Reading a nanobody interface one mutant at a time

The target is a DUF3870 domain-containing protein from Desulfovibrionaceae.

Target sequence: MSNTSESCILIGGYAQPPKETAANFAYSILSCQLLINKKSHCVVHCHFNTISPLTSEYLNDMIFGYCFDNPIDPLLEKIQSHMYLSITSSVVHALRNAQERFKQIEIPD

Starting nanobody, numbered sequentially along the chain: EVQLVESGGGLVQTGGSLRLSCTASGSISSIGLRGWYRQVPGTQYELVAGIRKFLLNNYEDSVKGRFTISRDNAKNTLYLQMNSLKPEDTGMYYCAGFVRRRFIASWGQGTQVTVSS

Predicted structure:
């Protein structure tokens, strides 16, 4: 059986802000959506609901090729070393949340 | 429907070179060829090399300095130049792309690379 095209799954992850603000009248949720190849378990596309499209495109560039069968920490460390934004810790949390969801969808057989 | 076809694999001695090609065909002109993955027998898939927009191209640590990824958008073709091949590079190599308009990810059938000692 040859491998031509594979369906993907869409996995979401979210994070609340890492700390409540002193100004604290707003509550926001950062979310990510990862399109993952069902056979390889690798991210082929991702999107974050960041205000700037540049931020989401940059993250897509960094996350493309991550395979969920591998440890996630090297990816998260690379993100932290290249992104100096107020939301960087929220990005890390959203990705861990997505990883946990991925583990749940593989449980039964 | 978009189809990806990998070619250029084969049997080669340690220290040799191969050039992999991946050509996209079909009715969709906007496919973005993104990178090469491999599966070494008995292991998980790993990214070998990826084209990047904002950063230098991505390479798996064990292939840095030996492999070079390139893309020819006019020919809808992605290349992987593989030099100084080692037995541990043996595996099935796949090209991956994404069609943004259709939200379709695509992988080819793969091309076998076998490096003998």
């Amino acid at each position: 059986m040859s491998n031509t095209s594979e369906s993907c799954i869409l996995i979401g992850g979210y994070a609340q802000p890492p700390k409540e603000t002193a100004a604290n009248f707003a509550y926001s949720i950062l979310s990510c959506q990862l399109l993952i190849n069902k056979k390889s378990h690798c991210v082929v596309h991702c999107h974050f609901n960041t205000i700037s499209p540049l931020t989401s495109e940059y993250l897509n560039d960094m996350i493309f090729g991550y395979c969920f069968d591998n440890p996630i920490d090297p990816l998260l460390e690379k993100i932290q070393s290249h992104m100096y934004l107020s939301i960087t810790s929220s990005v890390v949390h959203a990705l861990r949340n997505a990883q946990e969801r991925f583990k749940q969808i593989e449980i039964p057989d | 429907e978009v189809q990806l076809v990998e070619s250029g694999g084969g049997l080669v001695q340690t220290g040799g070179s191969l050039r992999l090609s991946c050509t996209a065909s079909g009715s969709i002109s906007s496919i973005g060829l993104r990178g090469w993955y491999r599966q070494v027998p008995g292991t998980q898939y790993e990214l070998v090399a990826g084209i990047r927009k904002f950063l230098l191209n991505n390479y798996e640590d064990s292939v840095k300095g030996r492999f070079t990824i390139s893309r020819d958008n006019a020919k809808n073709t992605l290349y992987l130049q593989m030099n100084s091949l080692k037995p541990e590079d043996t595996g099935m190599y796949y090209c991956a792309g994404f069609v943004r308009r259709r939200f379709i990810a695509s992988w080819g059938q793969g091309t076998q690379v076998t490096v003998s000692s």

Every structure here is predicted, and each verdict on binding comes from a calculation on that structure rather than from a measurement.

What happens when the binder changes K to R at position 53, A to S at position 105 and S to I at position 106? In CDR2, K53 forms a salt bridge with target E57; in CDR3, A105 rests on target V44 and S106 grazes T4 and S5. The calculation is essentially indifferent, so the starting design remains the baseline. R53 keeps the bridge, S105 adds a hydrogen bond to target N37, and I106 only brushes N3, so the chemistry changes little.

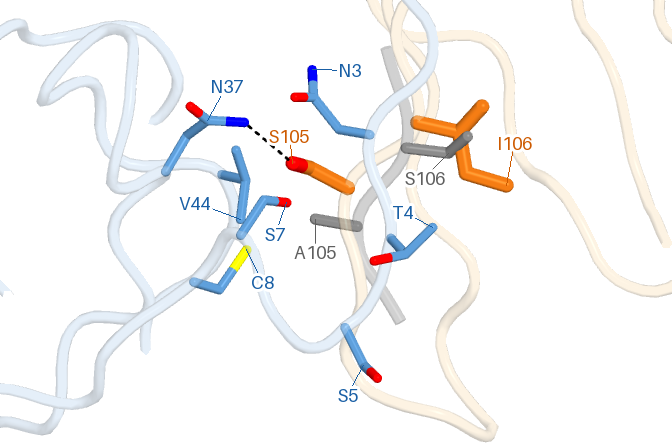
A to S at position 105 and S to I at position 106 near target N3, N37 and V44, with old side chains gray, new ones orange and target residues blue. Only one of the repeated predictions is pictured each time, with dashes for its possible hydrogen bonds; the text counts only contacts that most of the models share.

How about F to I at position 54 with F to Y at position 98? The binder's F54 lies against the target's helical L54, E57, Y58 and D61, while F98 in CDR3 meets target strand residues L35 and H45. This mutant is favored by the calculation and becomes the baseline. I54 keeps its packing on E57 and Y58 and its backbone hydrogen bond to D61, and Y98 keeps the same partners. A compact, branched side chain may sit better on the helix, though either mutation could be responsible.

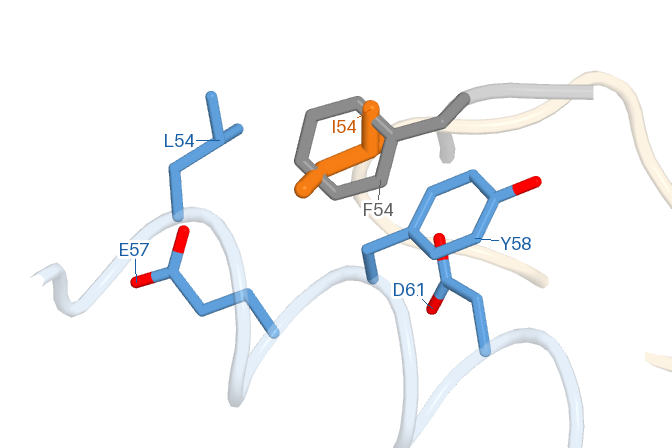
F to I at position 54 beside target L54, E57, Y58 and D61.

What comes of R to T at position 52, N to K at position 58 and R to S at position 101? The binder's R52 packs against target D61 and hydrogen-bonds to its backbone; N58 and R101 have no lasting contacts. The calculation favors the combination, and all three mutations carry forward. T52 nestles against target D61 and F64, and K58 hydrogen-bonds to the backbone of D61, M62 and F64, while S101 stays clear. Lysine plausibly suits this spot because carbonyls at a helix end welcome a positive donor.

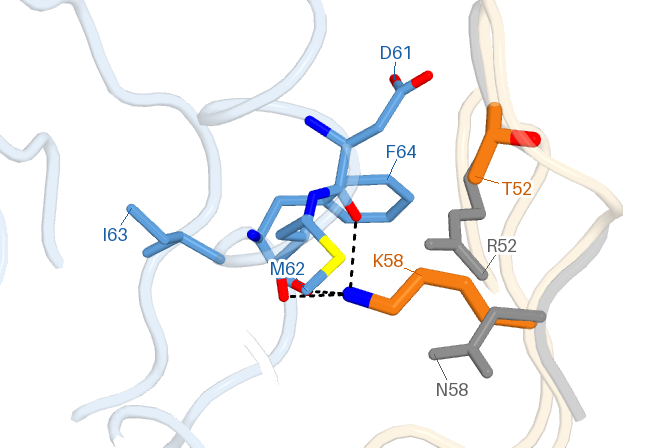
R to T at position 52 and N to K at position 58 beside target D61, M62 and F64.

What do R to M at position 34, K to R at position 53 and I to R at position 54 do together? R34 in CDR1 contacts target H45 and F64, K53 pairs with target E57, and I54 lies on E57 and Y58. The mutant is disfavored by the calculation and set aside. The pose shifts: R54 forms a salt bridge with target D61, but R53 disengages, M34 only skims F64, and binder L55 loses contacts with D61 and M62. The new charge pair probably cannot repay the lost fit along the helix.

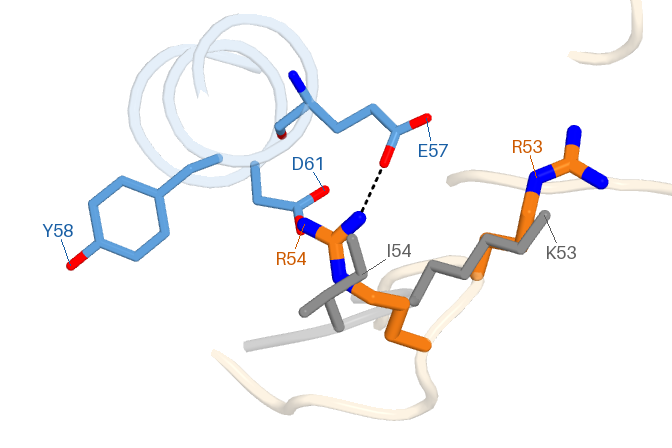
I to R at position 54 and K to R at position 53 near target E57, Y58 and D61, with the old binder laid onto the new pose.

How does the binder respond to G to V at position 50 and K to Y at position 58? G50 in CDR2 lightly touches target F64, and K58 bonds to the target backbone there. The calculation strongly disfavors this pair. No reliable binding arrangement emerges, so any explanation is tentative: valine may crowd a tight spot, and tyrosine cannot reproduce lysine's charged tip.

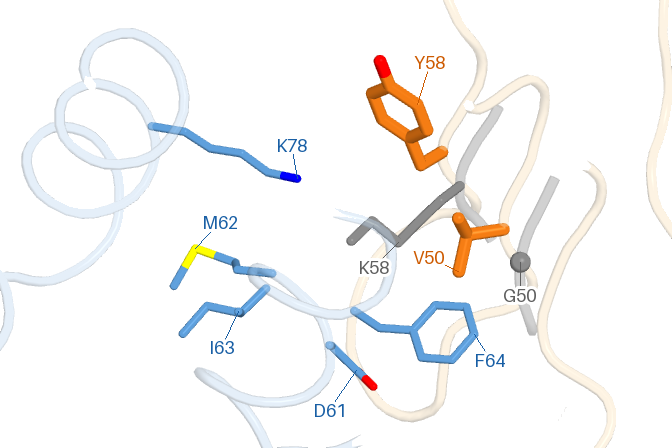
K to Y at position 58 and G to V at position 50 near target D61, M62 and F64.

What follows from T to R at position 52 and L to G at position 56? T52 sits against target D61 and F64, while L56 has no regular partner. The result is disfavored, and the baseline stands. R52 regains its hydrogen bond to the target's D61 backbone, but binder K58 loses its bonds to D61 and M62. The long side chains may compete for the same carbonyls, although G56 could also loosen the loop.

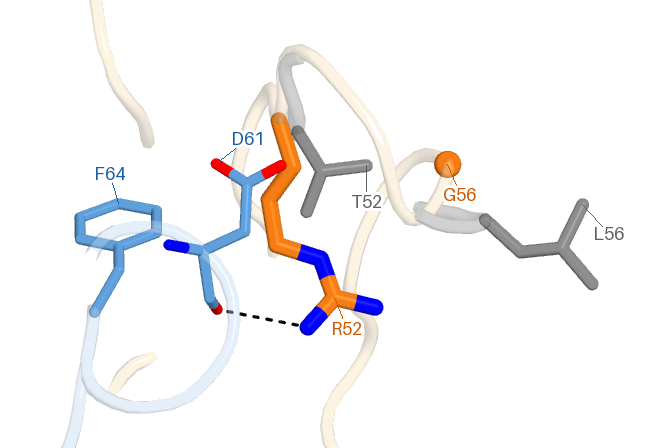
T to R at position 52 and L to G at position 56 near target D61 and F64.

What about L to P at position 33, R to M at position 34 and K to R at position 53? L33 in CDR1 makes no consistent contact, R34 meets target H45 and F64, and K53 pairs with target E57. Favored by the calculation, this mutant becomes the baseline. P33 now packs against F64, perhaps replacing what M34 gives up, and R53 keeps the salt bridge. Since M34 and R53 are acceptable here, arginine at position 54 looks the likelier cause of the earlier shifted pose.

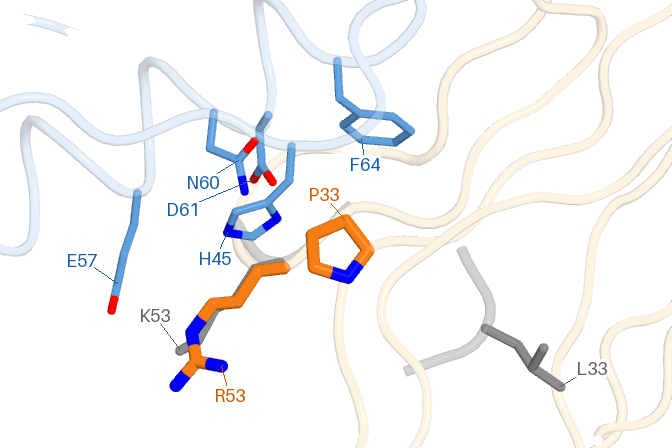
K to R at position 53 and L to P at position 33 near target E57, D61 and F64.

Where do I to L at position 51 and A to Y at position 105 lead? I51 grazes target F64; in this baseline, A105 touches target C8 and makes a backbone hydrogen bond to S7. The calculation disfavors the mutant. L51 makes no lasting contact, and Y105 lies on target V44 instead of S7 and C8. A large ring may keep this part of CDR3 from settling close to the target's strands.

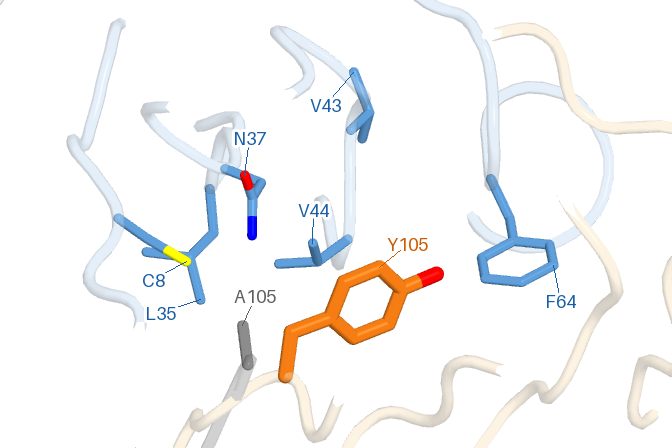
A to Y at position 105 near target C8, L35, N37 and V44.

What if the mutations are G to L at position 50 and A to M at position 105? G50 is again just touching target F64, with A105 beside target S7 and C8. This pairing is heavily disfavored by the calculation, which finds no dependable pose. Both mutations add bulk where the baseline has almost none, so crowding is a reasonable guess at either site.

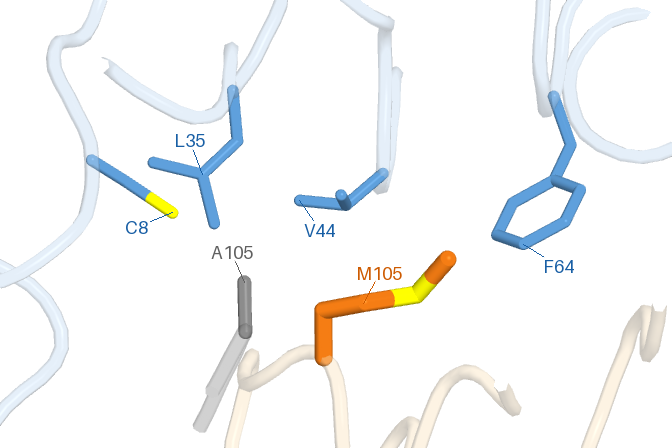
A to M at position 105 near target C8, L35 and V44.

How do M to Y at position 34, A to V at position 96 and F to L at position 103 fare? M34 skims target F64, A96 in CDR3 skims target V44, and F103 has no steady partner. The calculation disfavors them by a wide margin. Y34 and V96 keep the same faint contacts, and L103 brushes target S5 and L35. These small differences do not explain the drop.

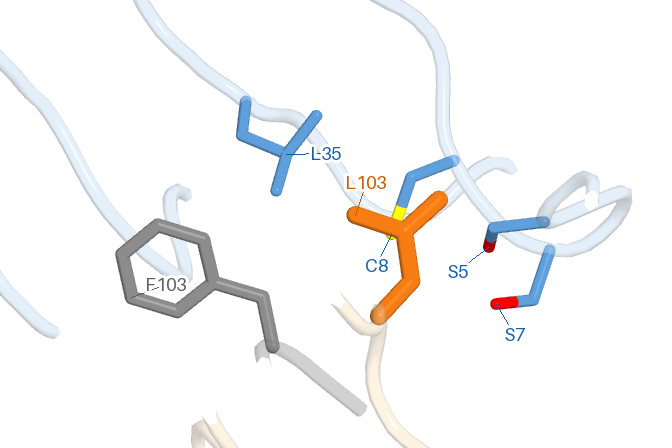
F to L at position 103 near target S5 and L35, with the old binder laid onto the new pose.

What is the effect of G to V at position 50 with F to Y at position 103? G50 lies at the edge of target F64, and F103 remains unengaged. The mutant is strongly disfavored. V50 does pack against F64, but binder T52 loses that contact, and framework residues Y37 and Q44 lose target G65 and D69; Y103 stays clear. Every mutant enlarging position 50 has done badly, suggesting that glycine leaves needed room, though none changes it alone.

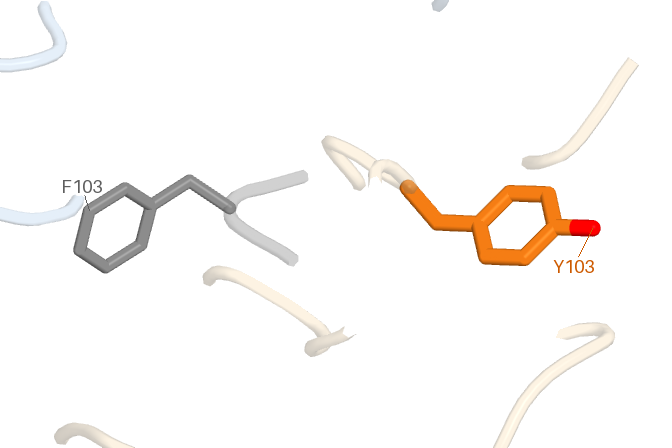
F to Y at position 103, with the old binder laid onto the new pose and no target residue close enough to draw.

What results from T to H at position 52 and K to I at position 58? Both original residues touch target F64, with T52 also on D61 and K58 bonding to the target backbone. Here the calculation comes down heavily against the mutant and yields no trustworthy pose. Isoleucine cannot donate side-chain hydrogen bonds, and histidine is bulkier than threonine; either could upset the fit at the helix end.

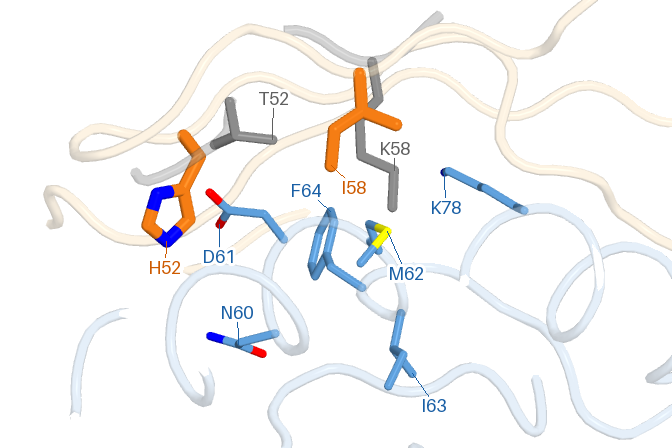
K to I at position 58 and T to H at position 52 near target D61, M62 and F64.

How about I to P at position 51, I to L at position 54 and F to H at position 103? I51 brushes target F64, I54 rests on target E57 and Y58, and F103 has no stable contact. The combination is sharply disfavored by the calculation. Yet the binder's L54 keeps its predecessor's contacts and adds the target's L54, while the other sites look unchanged. The contacts offer no explanation, though proline might strain the start of CDR2.

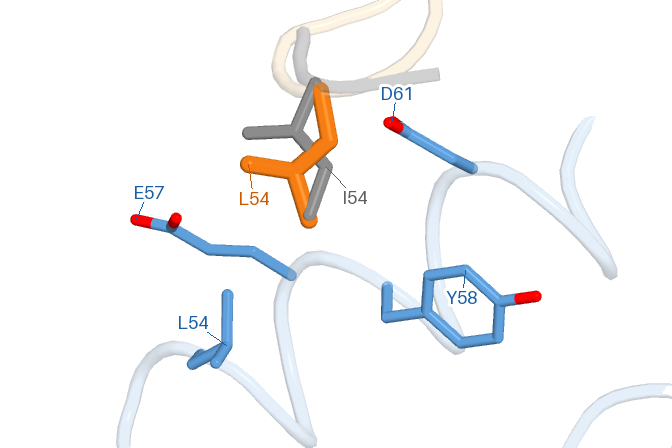
I to L at position 54 beside target L54, E57, Y58 and D61.

What happens with L to Y at position 55 and S to T at position 106? L55 in CDR2 packs against target Y58, D61 and M62, with a backbone hydrogen bond to D61; S106 grazes target S7. The calculation strongly disfavors this mutant. T106 gains a hydrogen bond to target N3, but Y55 loses its hold on the helix. The patch around Y58 and M62 probably accommodates leucine better than a long, rigid ring.

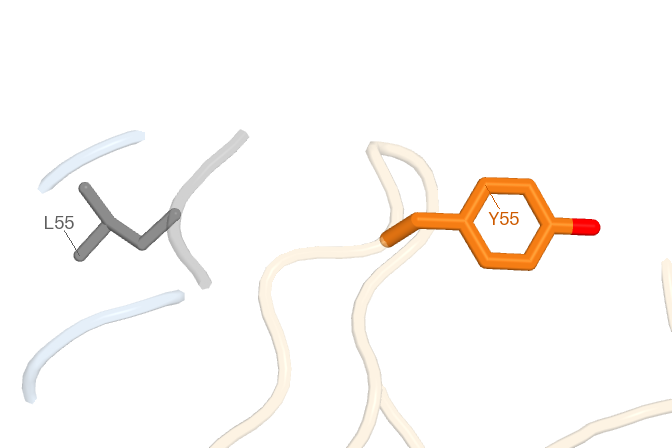
L to Y at position 55, with the old binder laid onto the new pose and no target residue close enough to draw.

What do I to D at position 54, L to D at position 55 and A to S at position 105 bring? I54 and L55 together cover the target helix from E57 to M62, and A105 meets target S7 and C8. Again the mutant is disfavored by a large margin. Neither aspartate stays in contact, binder R53 loses its backbone bond to D61, and S105 merely brushes target N37. Replacing nonpolar packing with negative charges beside the acidic E57 and D61 is the likely problem.

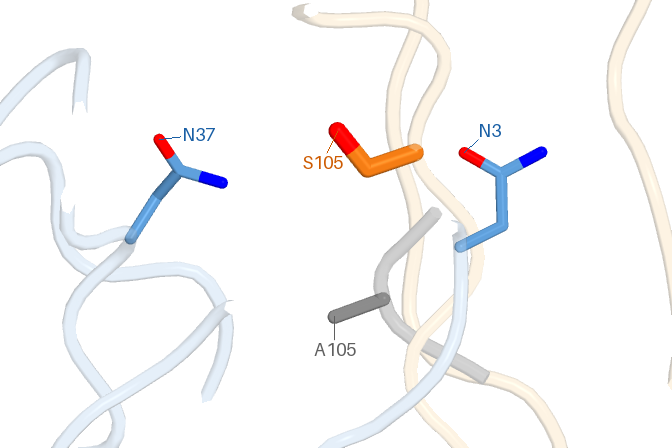
A to S at position 105 near target N3 and N37, with the old binder laid onto the new pose.

What about T to Y at position 52 with R to H at position 53? T52 contacts target D61 and F64, and R53 forms the salt bridge to target E57. The calculation disfavors the pair substantially. Y52 keeps the same partners, but H53, usually uncharged, loses the bridge. Binder K58 also loses its hydrogen bonds to the target backbone and ends up near the like-charged target K78. As with arginine, bulk at position 52 seems to displace the lysine.

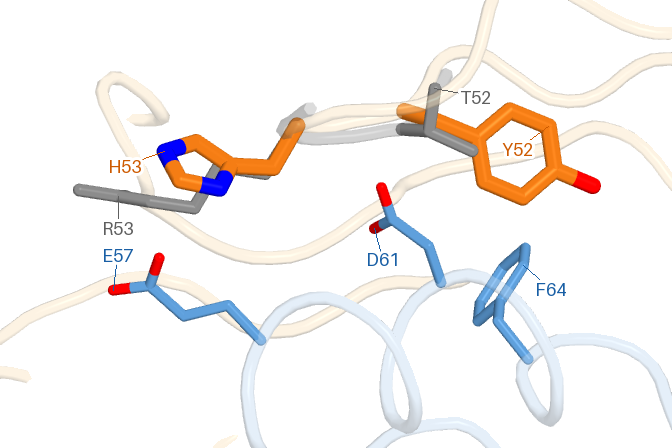
R to H at position 53 and T to Y at position 52 near target E57, D61 and F64.

What comes of I to M at position 31 and P to R at position 33, both in CDR1? I31 has no regular target contact, and P33 leans on target F64. This mutant is favored by the calculation and takes over as the baseline. M31 stays clear, while R33 forms salt bridges with target E57 and D61, hydrogen-bonds to the E57 backbone and packs against N60 and F64. Arginine probably supplies the gain, matching the acidic helix face while preserving contact with the ring.

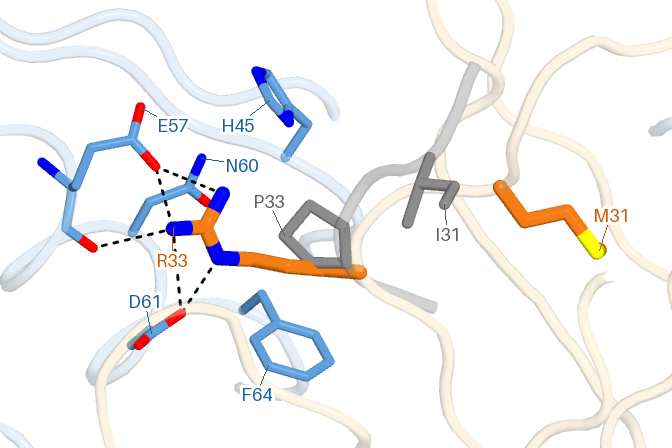
P to R at position 33 and I to M at position 31 near target E57, N60, D61 and F64.

How do R to N at position 33 and I to V at position 54 compare? R33 bridges target E57 and D61, and I54 packs against target E57 and Y58. The calculation strongly disfavors the change. N33 hydrogen-bonds to D61 and touches F64 but forms no salt bridge, V54 loses steady contact, and binder L55 comes off target Y58. Both replacements are smaller, and lost charge and lost packing may each contribute.

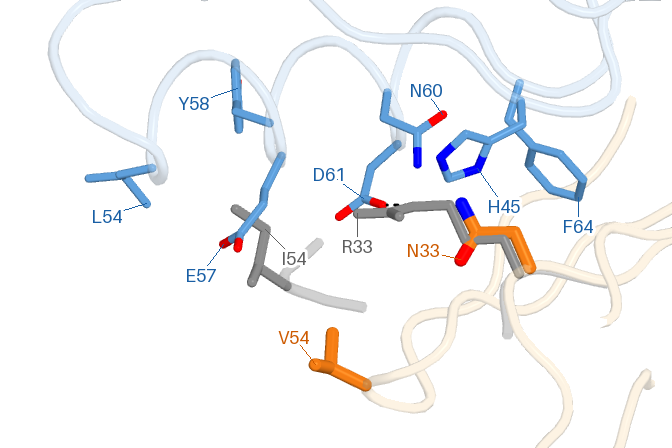
R to N at position 33 and I to V at position 54 near target E57, Y58, D61 and F64.

The best design overall is the baseline that acquired M31 and R33, also carrying M34, T52, R53, I54, K58, Y98 and S101. The calculation favors it greatly over the start, and its predicted interface is confident.

Final sequence: EVQLVESGGGLVQTGGSLRLSCTASGSISSMGRMGWYRQVPGTQYELVAGITRILLNKYEDSVKGRFTISRDNAKNTLYLQMNSLKPEDTGMYYCAGYVRSRFIASWGQGTQVTVSS

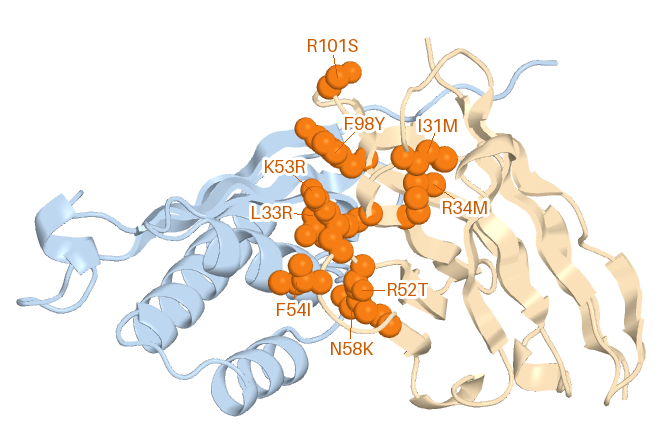
The whole final complex, with the target pale blue, the binder pale orange and side chains that differ from the start as orange spheres.

The predictions favor a binder that meets the target's E57 to F64 stretch with both positive charge and compact nonpolar packing. That means arginine at position 33 for target E57 and D61, arginine or lysine at 53 for E57, and lysine at 58 for the backbone at the helix end. Isoleucine at 54 and leucine at 55 cover target Y58 and its neighbors, while glycine at 50 and threonine at 52 appear to leave room around F64.

Elsewhere, the favored design sets Y98 on target L35 and H45 and a small residue at 105 on V44. Its framework residues Y37, Y45, L47 and W107, never mutated here, meet the target's strands and loops around S40, C42 and G65.

The predictions argue against bulk at binder positions 50, 52 and 105, charged residues at 54 and 55, tyrosine at 55, and loss of the positive charges at 33, 53 and 58. Because every mutant combines mutations, these preferences are inferences from recurring patterns.